# Editing a nanobody against a Lacibacter redoxin domain protein

## The starting design

The starting design was a nanobody of 119 residues, modelled against a redoxin domain-containing protein from Lacibacter. Residues are numbered sequentially along each chain, without an antibody numbering scheme.

Target sequence: MRNILFTVVLFLAAFNIQAQTKADTIPAHLQNLRLPDFKLLLTDSSTSFYTEQLSKKKTTVLMSFSPDCDHCKNQTKELIENIQKLKSVQIVMATTYPFEMMKQFYIDYQISTYKNIIMGRDVLYFFPKYYRNHYLPLITIYNKNGELIHYFDGGVPTAKLIELATK

Starting binder sequence: QVQLQESGGGLVQSGGSLRLSCAASRNDSIIISVGWYRQAPGNQRELVASISGNGSTNYVDSVKGRFTISRDIAENTVYLQMNSLNPEDTAVYYCKGLILLSRELTQYWGKGTQVTVSS

Predicted structure:
């Protein structure tokens, strides 16, 4: 009787190990689909912006970018040119690049004139550690319930972004 | 590009069971998460159960304890085990999958499978 109980326990432990191994085949950054908790330093260099300040009733577009990235510049230009079609969406633009480079980008694209765009510095390097993207810009779209619905590593045509984010 | 296909629907007596499957047509895709929805005639499509990327599950109150959603990552398939069925469960059941393909993540709907529960 004692040997039968040990055999059953060992089989259950082996099954649990196999289940954990299979769970690891989902990419780590896609295992948690909730809008992540993050902190950005805004362009005034003193105000922090937190995830909790986002509207819980709007679709969220997160854009990880670099001020010196050509694809990021093109994506931003197209966003601005079509910003009226995105008024219902809150857009967060985050960069790990130095504050002065971010501030110059903010000025160059007149980001201060668009109420639905938040730009900040990711001082803690949260986004590249969390998403582990290969290219920039990284575009992620979260629905009104804070669930990830779209992910584009290296940008997305703005017409497609509008279609996906305003449905 | 990617097709989601439900299977396992049909006619079952009250108190019976069915197991629905949601599978992706492409073997180079990964189902990250699935929501099972149902639509009875004259009603809007409603979520009944979901499974997230980390395997966490959620159920609406009307199916808790009766329905179980599960995922087989190796088979790229999500299941809905439906027990203790009653006539109010009669509907077309749809899966909505969040699918990773070629470094893009996009949502797809299946075409639906009919579930009919007779009294």
């Amino acid at each position: 009787m004692r040997n039968i109980l040990f055999t059953v326990v060992l089989f259950l432990a082996a099954f649990n190990i196999q289940a954990q191994t299979k769970a690891d085949t989902i990419p780590a950054h896609l295992q948690n689909l909730r809008l992540p908790d993050f902190k950005l330093l805004l362009t005034d260099s003193s105000t922090s912006f937190y995830t909790e300040q986002l509207s819980k009733k709007k679709t969220t577009v997160l854009m990880s970018f670099s001020p010196d990235c050509d694809h990021c510049k093109n994506q931003t230009k197209e966003l601005i040119e079509n910003i009226q079609k995105l008024k219902s969406v809150q857009i967060v633009m985050a960069t790990t690049y130095p504050f002065e480079m971010m501030k110059q980008f903010y000025i160059d694209y007149q980001i201060s004139t668009y109420k639905n765009i938040i730009m900040g510095r990711d001082v803690l390097y949260f986004f590249p550690k969390y998403y582990r993207n290969h290219y920039l810009p990284l575009i992620t779209i979260y629905n009104k319930n804070g669930e990830l619905i779209h992910y584009f590593d290296g940008g997305v045509p703005t017409a497609k972004l509008i279609e996906l984010a305003t449905k | 590009q990617v097709q989601l296909q439900e299977s396992g629907g049909g006619l079952v007596q009250s108190g019976g069971s069915l197991r629905l499957s949601c599978a992706a047509s492409r073997n180079d895709s990964i189902i990250i998460s699935v929501g099972w929805y149902r639509q009875a005639p004259g009603n809007q499509r409603e979520l009944v159960a979901s499974i997230s990327g980390n395997g966490s599950t959620n159920y609406v109150d009307s199916v808790k304890g009766r329905f179980t959603i599960s995922r087989d990552i190796a088979e790229n398939t999500v299941y809905l085990q439906m027990n203790s069925l009653n006539p109010e469960d009669t509907a077309v059941y749809y899966c909505k999958g969040l699918i990773l393909l070629s470094r893009e993540l996009t949502q797809y709907w299946g075409k639906g499978t009919q579930v009919t529960v007779s009294s």

The binder's CDR3 lay along the target strand from I149 to D153. There, binder L105 formed a backbone hydrogen bond with Y151, and binder R103 made a salt bridge with D153. Beside the strand, a target loop presented I26, L30 and L33 to binder I32 of CDR1, with L98, L100 and L105 also reaching this hydrophobic patch. In CDR2, N54 hydrogen-bonded to target Q31 through their backbones.

All structures were computed, and the effect of each edit was inferred from the predicted interface rather than measured.

## T to N at position 106

With T to N at position 106, the predicted affinity of the binder for the target rose. The CDR3 threonine had only grazed target I149 and H150, whereas asparagine rested against H150 and hydrogen-bonded to it. Binder L105 also gained contact with H150, including a hydrogen bond. The longer polar side chain probably suited the histidine better, and the edit was kept.

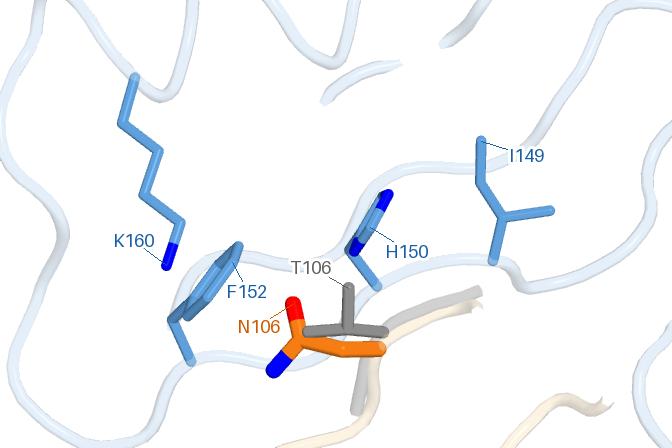
T to N at position 106 near target I149, H150 and F152, with the old side chain gray, the new one orange and target residues blue. Here and below, any dashes link polar atoms that lie close in one sampled model; the text counts only contacts that most of the models share.

## L to R at position 105

Predicted affinity after L to R at position 105 stood far below that of the best design so far. The leucine had nestled among target L30, L148, H150 and Y151, and the variant could not be placed reliably. A long, charged side chain was probably ill suited to this largely nonpolar site.

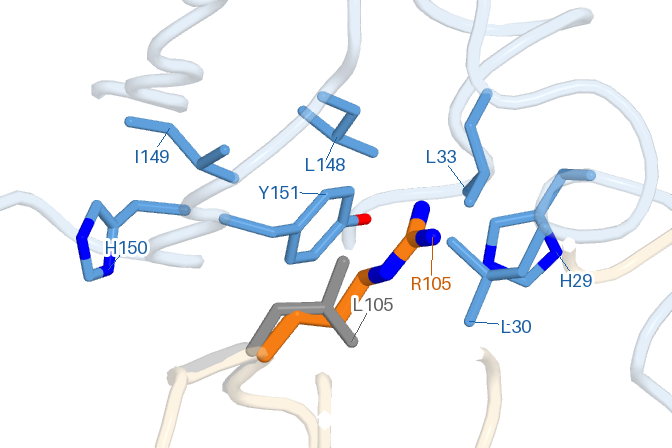
L to R at position 105, overlaid on the earlier pose, with target L30, L148, H150 and Y151.

## L to I at position 98

L to I at position 98 gave what was likely a much poorer binder. In CDR3, L98 had bridged target L33 and I149, linking loop and strand. Isoleucine is similarly hydrophobic but branches nearer the backbone, so shape may have mattered, although there was no dependable model of the complex to show how.

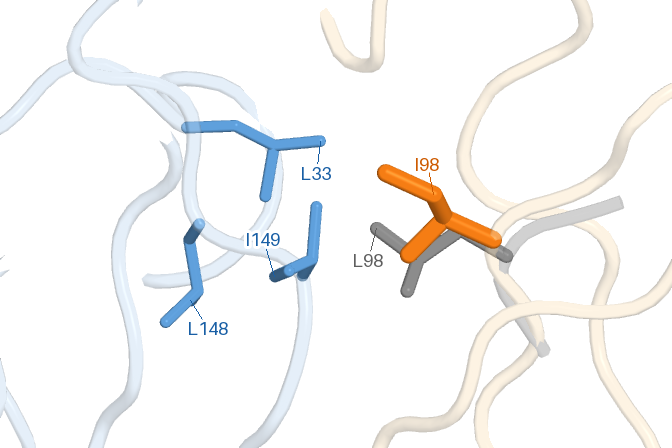
L to I at position 98, with target L33, L148 and I149.

## L to F at position 98

With L to F at position 98 in place, the binder was predicted to bind much worse. Its placement was again uncertain. As neither an isomer nor a larger aromatic residue could stand in for leucine, the space between target L33 and I149 appeared to demand a particular shape.

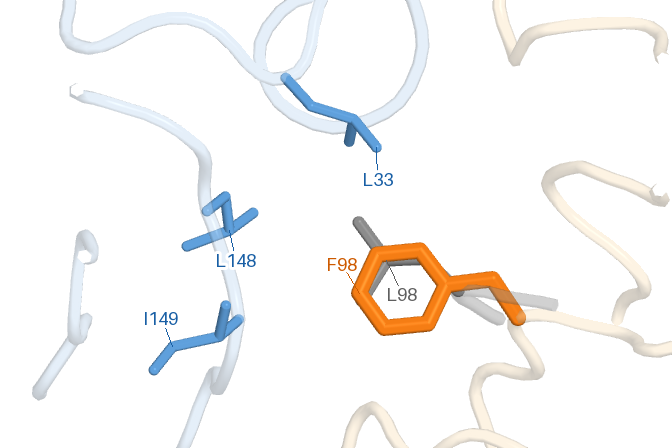
L to F at position 98, with target L33, L148 and I149.

## L to N at position 105

On changing L to N at position 105, the modelled affinity fell steeply. No trustworthy arrangement of the complex emerged. Asparagine is uncharged and close to leucine in size, which suggested that the site beside target L30, L148 and Y151 needed hydrophobic character.

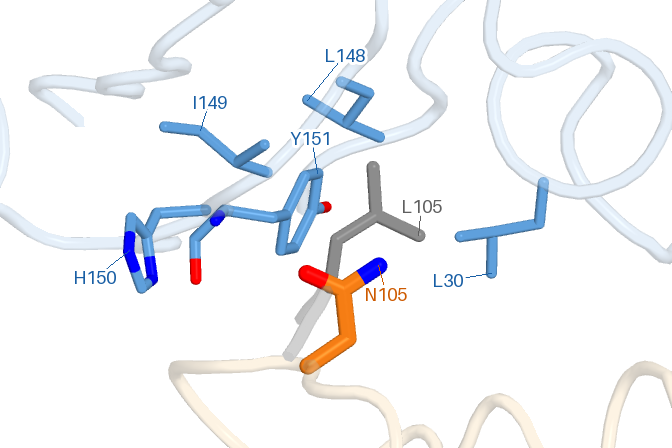
L to N at position 105, with target L30, L148 and Y151.

## L to D at position 105

Expected affinity after L to D at position 105 was well below that of the best design so far. The binding geometry was unresolved here too. Burying a carboxylate is costly, and the similar results for positive, neutral and negative residues pointed to polarity as the shared problem.

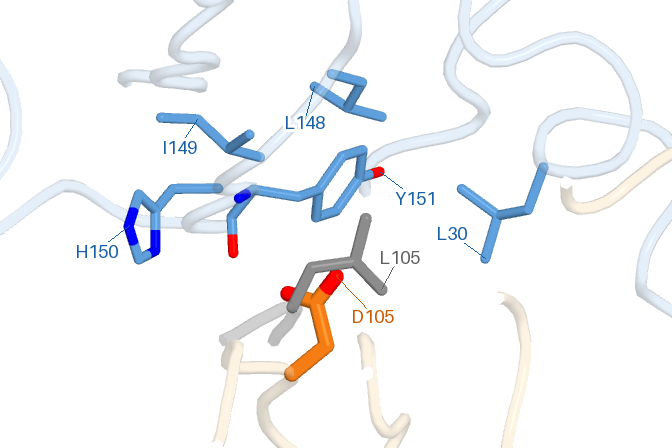
L to D at position 105, overlaid on the earlier pose, with target L30, L148 and Y151.

## I to H at position 32

I to H at position 32 produced a binder predicted to be far weaker. Binder I32 had sat against target I26, L30 and L33, while the histidine variant found no convincing position on the target. A flat, polar ring was presumably a poor match for these aliphatic side chains.

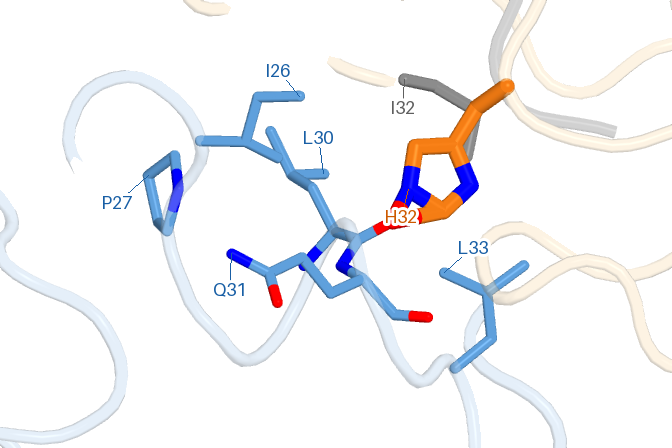
I to H at position 32, with target I26, L30 and L33.

## Q to P at position 107

With Q to P at position 107, the binder plausibly bound the target better. The CDR3 glutamine had touched target I149; proline leaned on H150 instead, and binder L105 gave up its contact and hydrogen bond with that histidine. This exchange did not clearly explain the gain, though proline may have stiffened the loop in a useful conformation. The edit was carried forward alongside N106.

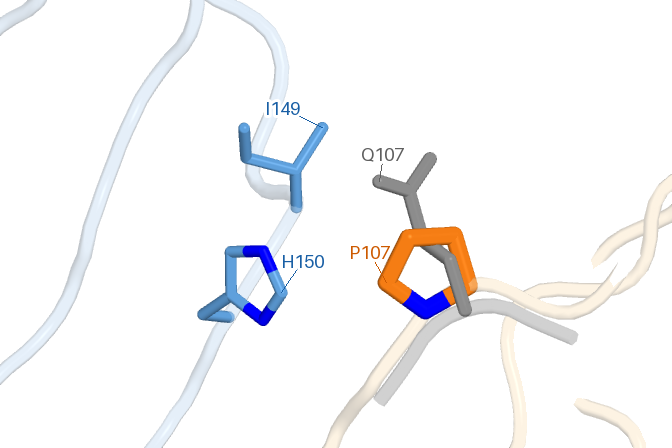
Q to P at position 107, with target I149 and H150.

## I to M at position 32

With I to M at position 32, computed affinity dropped sharply. The variant could not be positioned with any certainty, even though methionine is nonpolar. Taken with the histidine result, this suggested that target I26, L30 and L33 favored the compact, branched shape of isoleucine.

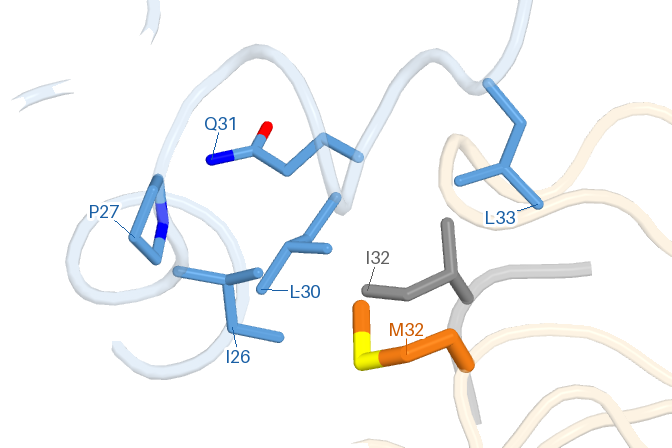
I to M at position 32, with target I26, L30 and L33.

## G to A at position 53

Predicted affinity after G to A at position 53 stood below that of the best design so far. This CDR2 glycine had skirted target I26, L30, Q31 and L33. Alanine pressed against Q31 and L33, and framework I73 reached target D24, but binder N54 no longer nestled against Q31. Even a methyl group may have crowded this close approach.

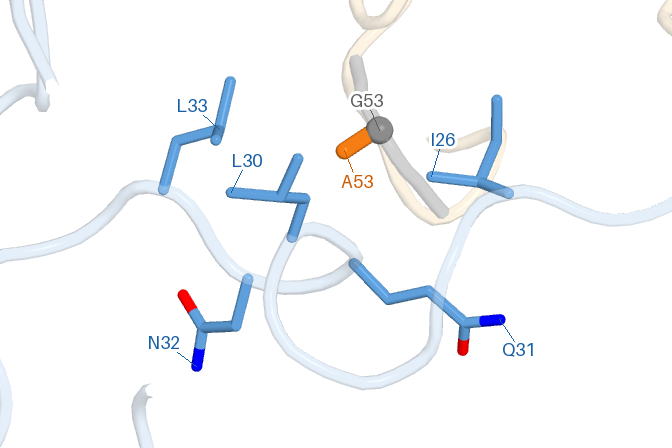
G to A at position 53, with target I26, L30, Q31 and L33.

## S to G at position 33

S to G at position 33 likely made a poorer binder. The CDR1 serine had brushed target L33, whereas glycine held no consistent contact, and framework I73 came to touch target A23. These changes explained little; added flexibility next to binder I32 was one possible cause.

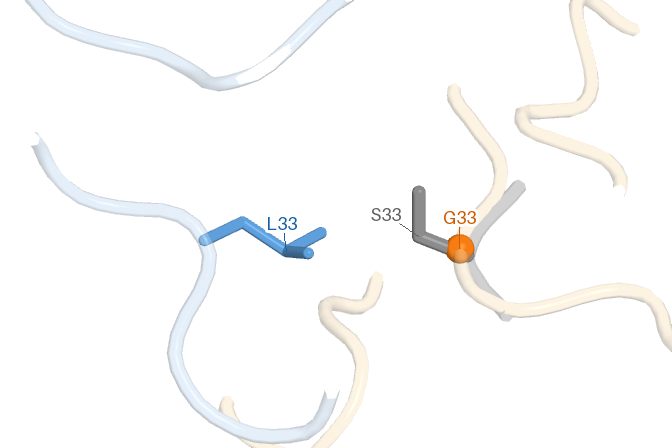
S to G at position 33, with target L33.

## E to K at position 104

Once E to K at position 104 was introduced, the binder was expected to bind worse. Both CDR3 side chains lay against target F152, so the contacts did not account for the loss. The charge reversal may have been unfavorable near target K160, although no salt bridge to it had been seen.

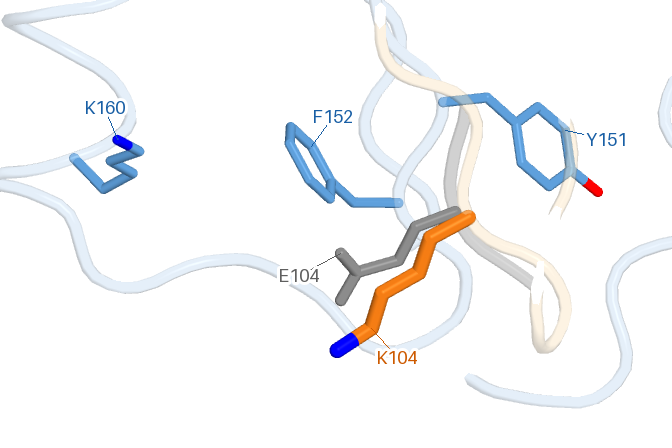
E to K at position 104, with target Y151, F152 and K160.

## G to V at position 53

With G to V at position 53, predicted affinity fell a long way. Valine met target Q31, but binder N54 lost its contact and backbone hydrogen bond with that residue, and binder I32 parted from target I26. The penalty grew from alanine to valine, as it would if added bulk pushed the binder off the target loop.

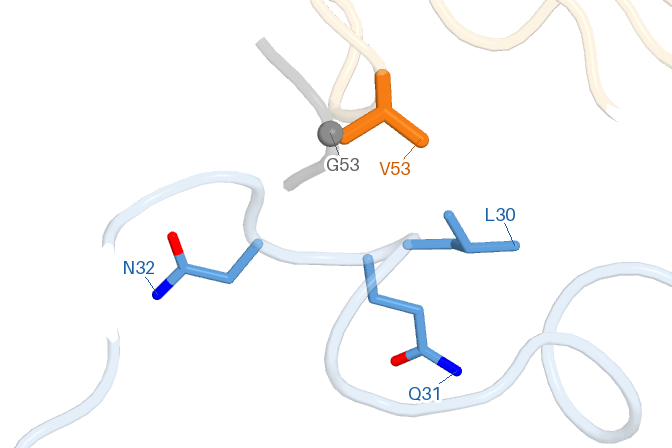
G to V at position 53, with target L30, Q31 and N32.

## S to P at position 33

Modelled affinity after S to P at position 33 lay far below that of the best design so far. Proline made no lasting contact with the target. Binder R103 gained hydrogen bonding to the backbone of target D153, but binder N54 and R71 lost contact with target Q31 and I26, respectively. Since glycine and proline both alter backbone behavior, serine may have mattered chiefly for the shape of CDR1.

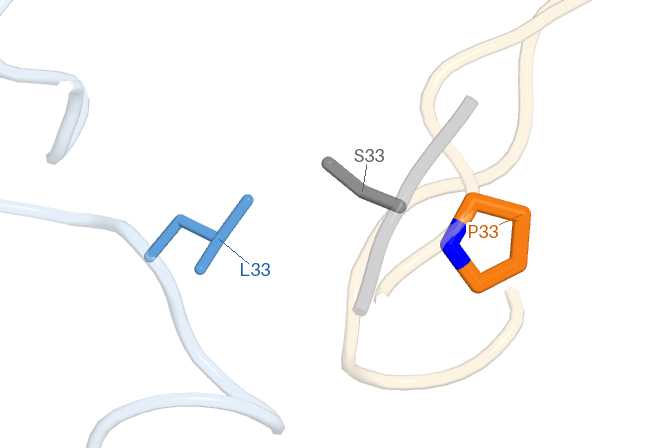
S to P at position 33, with target L33.

## L to F at position 105

L to F at position 105 yielded a probably weaker binder. Phenylalanine kept leucine's contacts, including the backbone bond to target Y151, and added L33, I149 and H150. Binder R103 also gained bonding to the D153 backbone. However, binder I32 and L98 both lost target L33, and R71 lost I26. The ring seemed better tolerated than the polar replacements, but large enough to displace its neighbors.

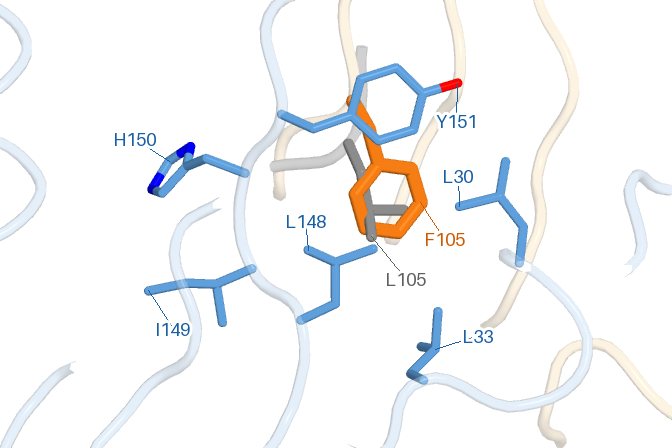
L to F at position 105, with target L30, L33, L148, I149, H150 and Y151.

## L to W at position 100

With L to W at position 100 in place, the binder was predicted to bind much better. The CDR3 leucine had reached only target L30, whereas tryptophan spanned H29, L30 and Y151. Binder R103 traded its contact with target Y135 for a hydrogen bond to the R132 backbone. The broad indole ring apparently filled available space between loop and strand, and the edit joined N106 and P107.

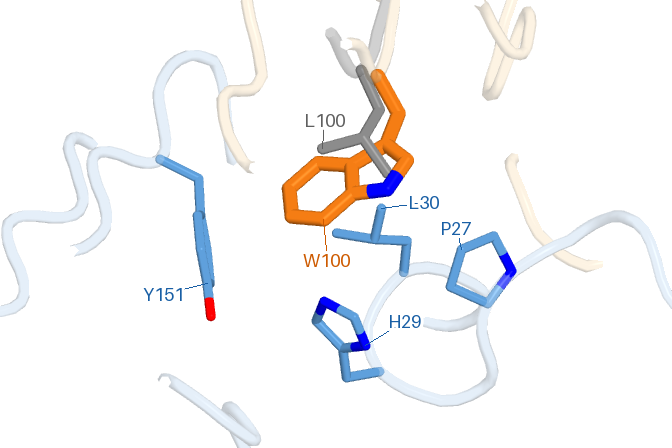
L to W at position 100, with target P27, H29, L30 and Y151.

## I to F at position 31

With I to F at position 31, the computed affinity declined. Both CDR1 side chains only skimmed target I26. Meanwhile, binder I30, N54 and W100 lost contact with target P27, Q31 and H29, respectively. The ring may have shifted the binder while adding no useful surface.

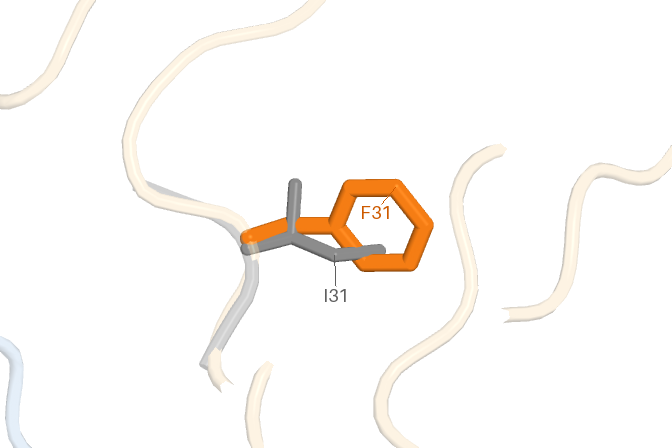
I to F at position 31, with no target residue close enough to be drawn.

## The final design

The best design overall combined T to N at position 106, Q to P at position 107 and L to W at position 100. Its interface was modelled with confidence, and its predicted binding was far better than that of the starting design.

Final binder sequence: QVQLQESGGGLVQSGGSLRLSCAASRNDSIIISVGWYRQAPGNQRELVASISGNGSTNYVDSVKGRFTISRDIAENTVYLQMNSLNPEDTAVYYCKGLIWLSRELNPYWGKGTQVTVSS

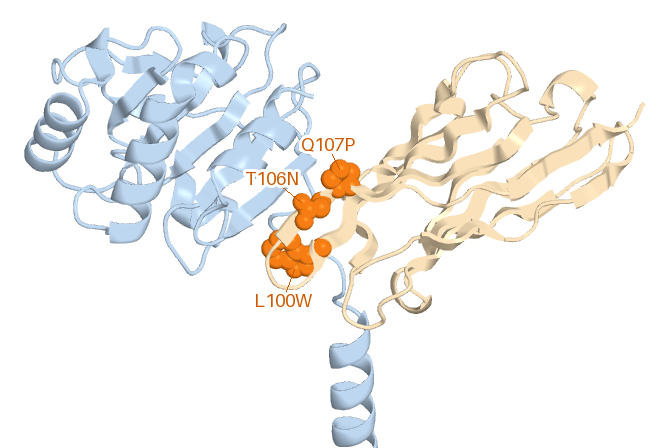
The final complex, with the target pale blue, the binder pale orange and side chains that differ from the start as orange spheres.

## What the predictions favored

The predictions favored a closely fitted hydrophobic core: binder I32 against target I26, L30 and L33, binder L98 between L33 and I149, and binder L105 against L30, L148 and Y151. Every replacement tried at these positions lowered predicted affinity, including nonpolar ones. A large aromatic side chain was favored at position 100, where tryptophan covered target H29, L30 and Y151.

Around this core, the predictions preferred N106 as a hydrogen-bonding partner for target H150, with P107 beside it. The backbone bonds from binder N54 to Q31 and from L105 to Y151 persisted in the final design, as did the salt bridge from binder R103 to D153.

The edits to avoid, on these predictions, were polar or charged residues at binder position 105, added bulk at G53, glycine or proline at S33, lysine at E104 and phenylalanine at I31. Extra contacts appeared most useful when they left the neighboring ones in place.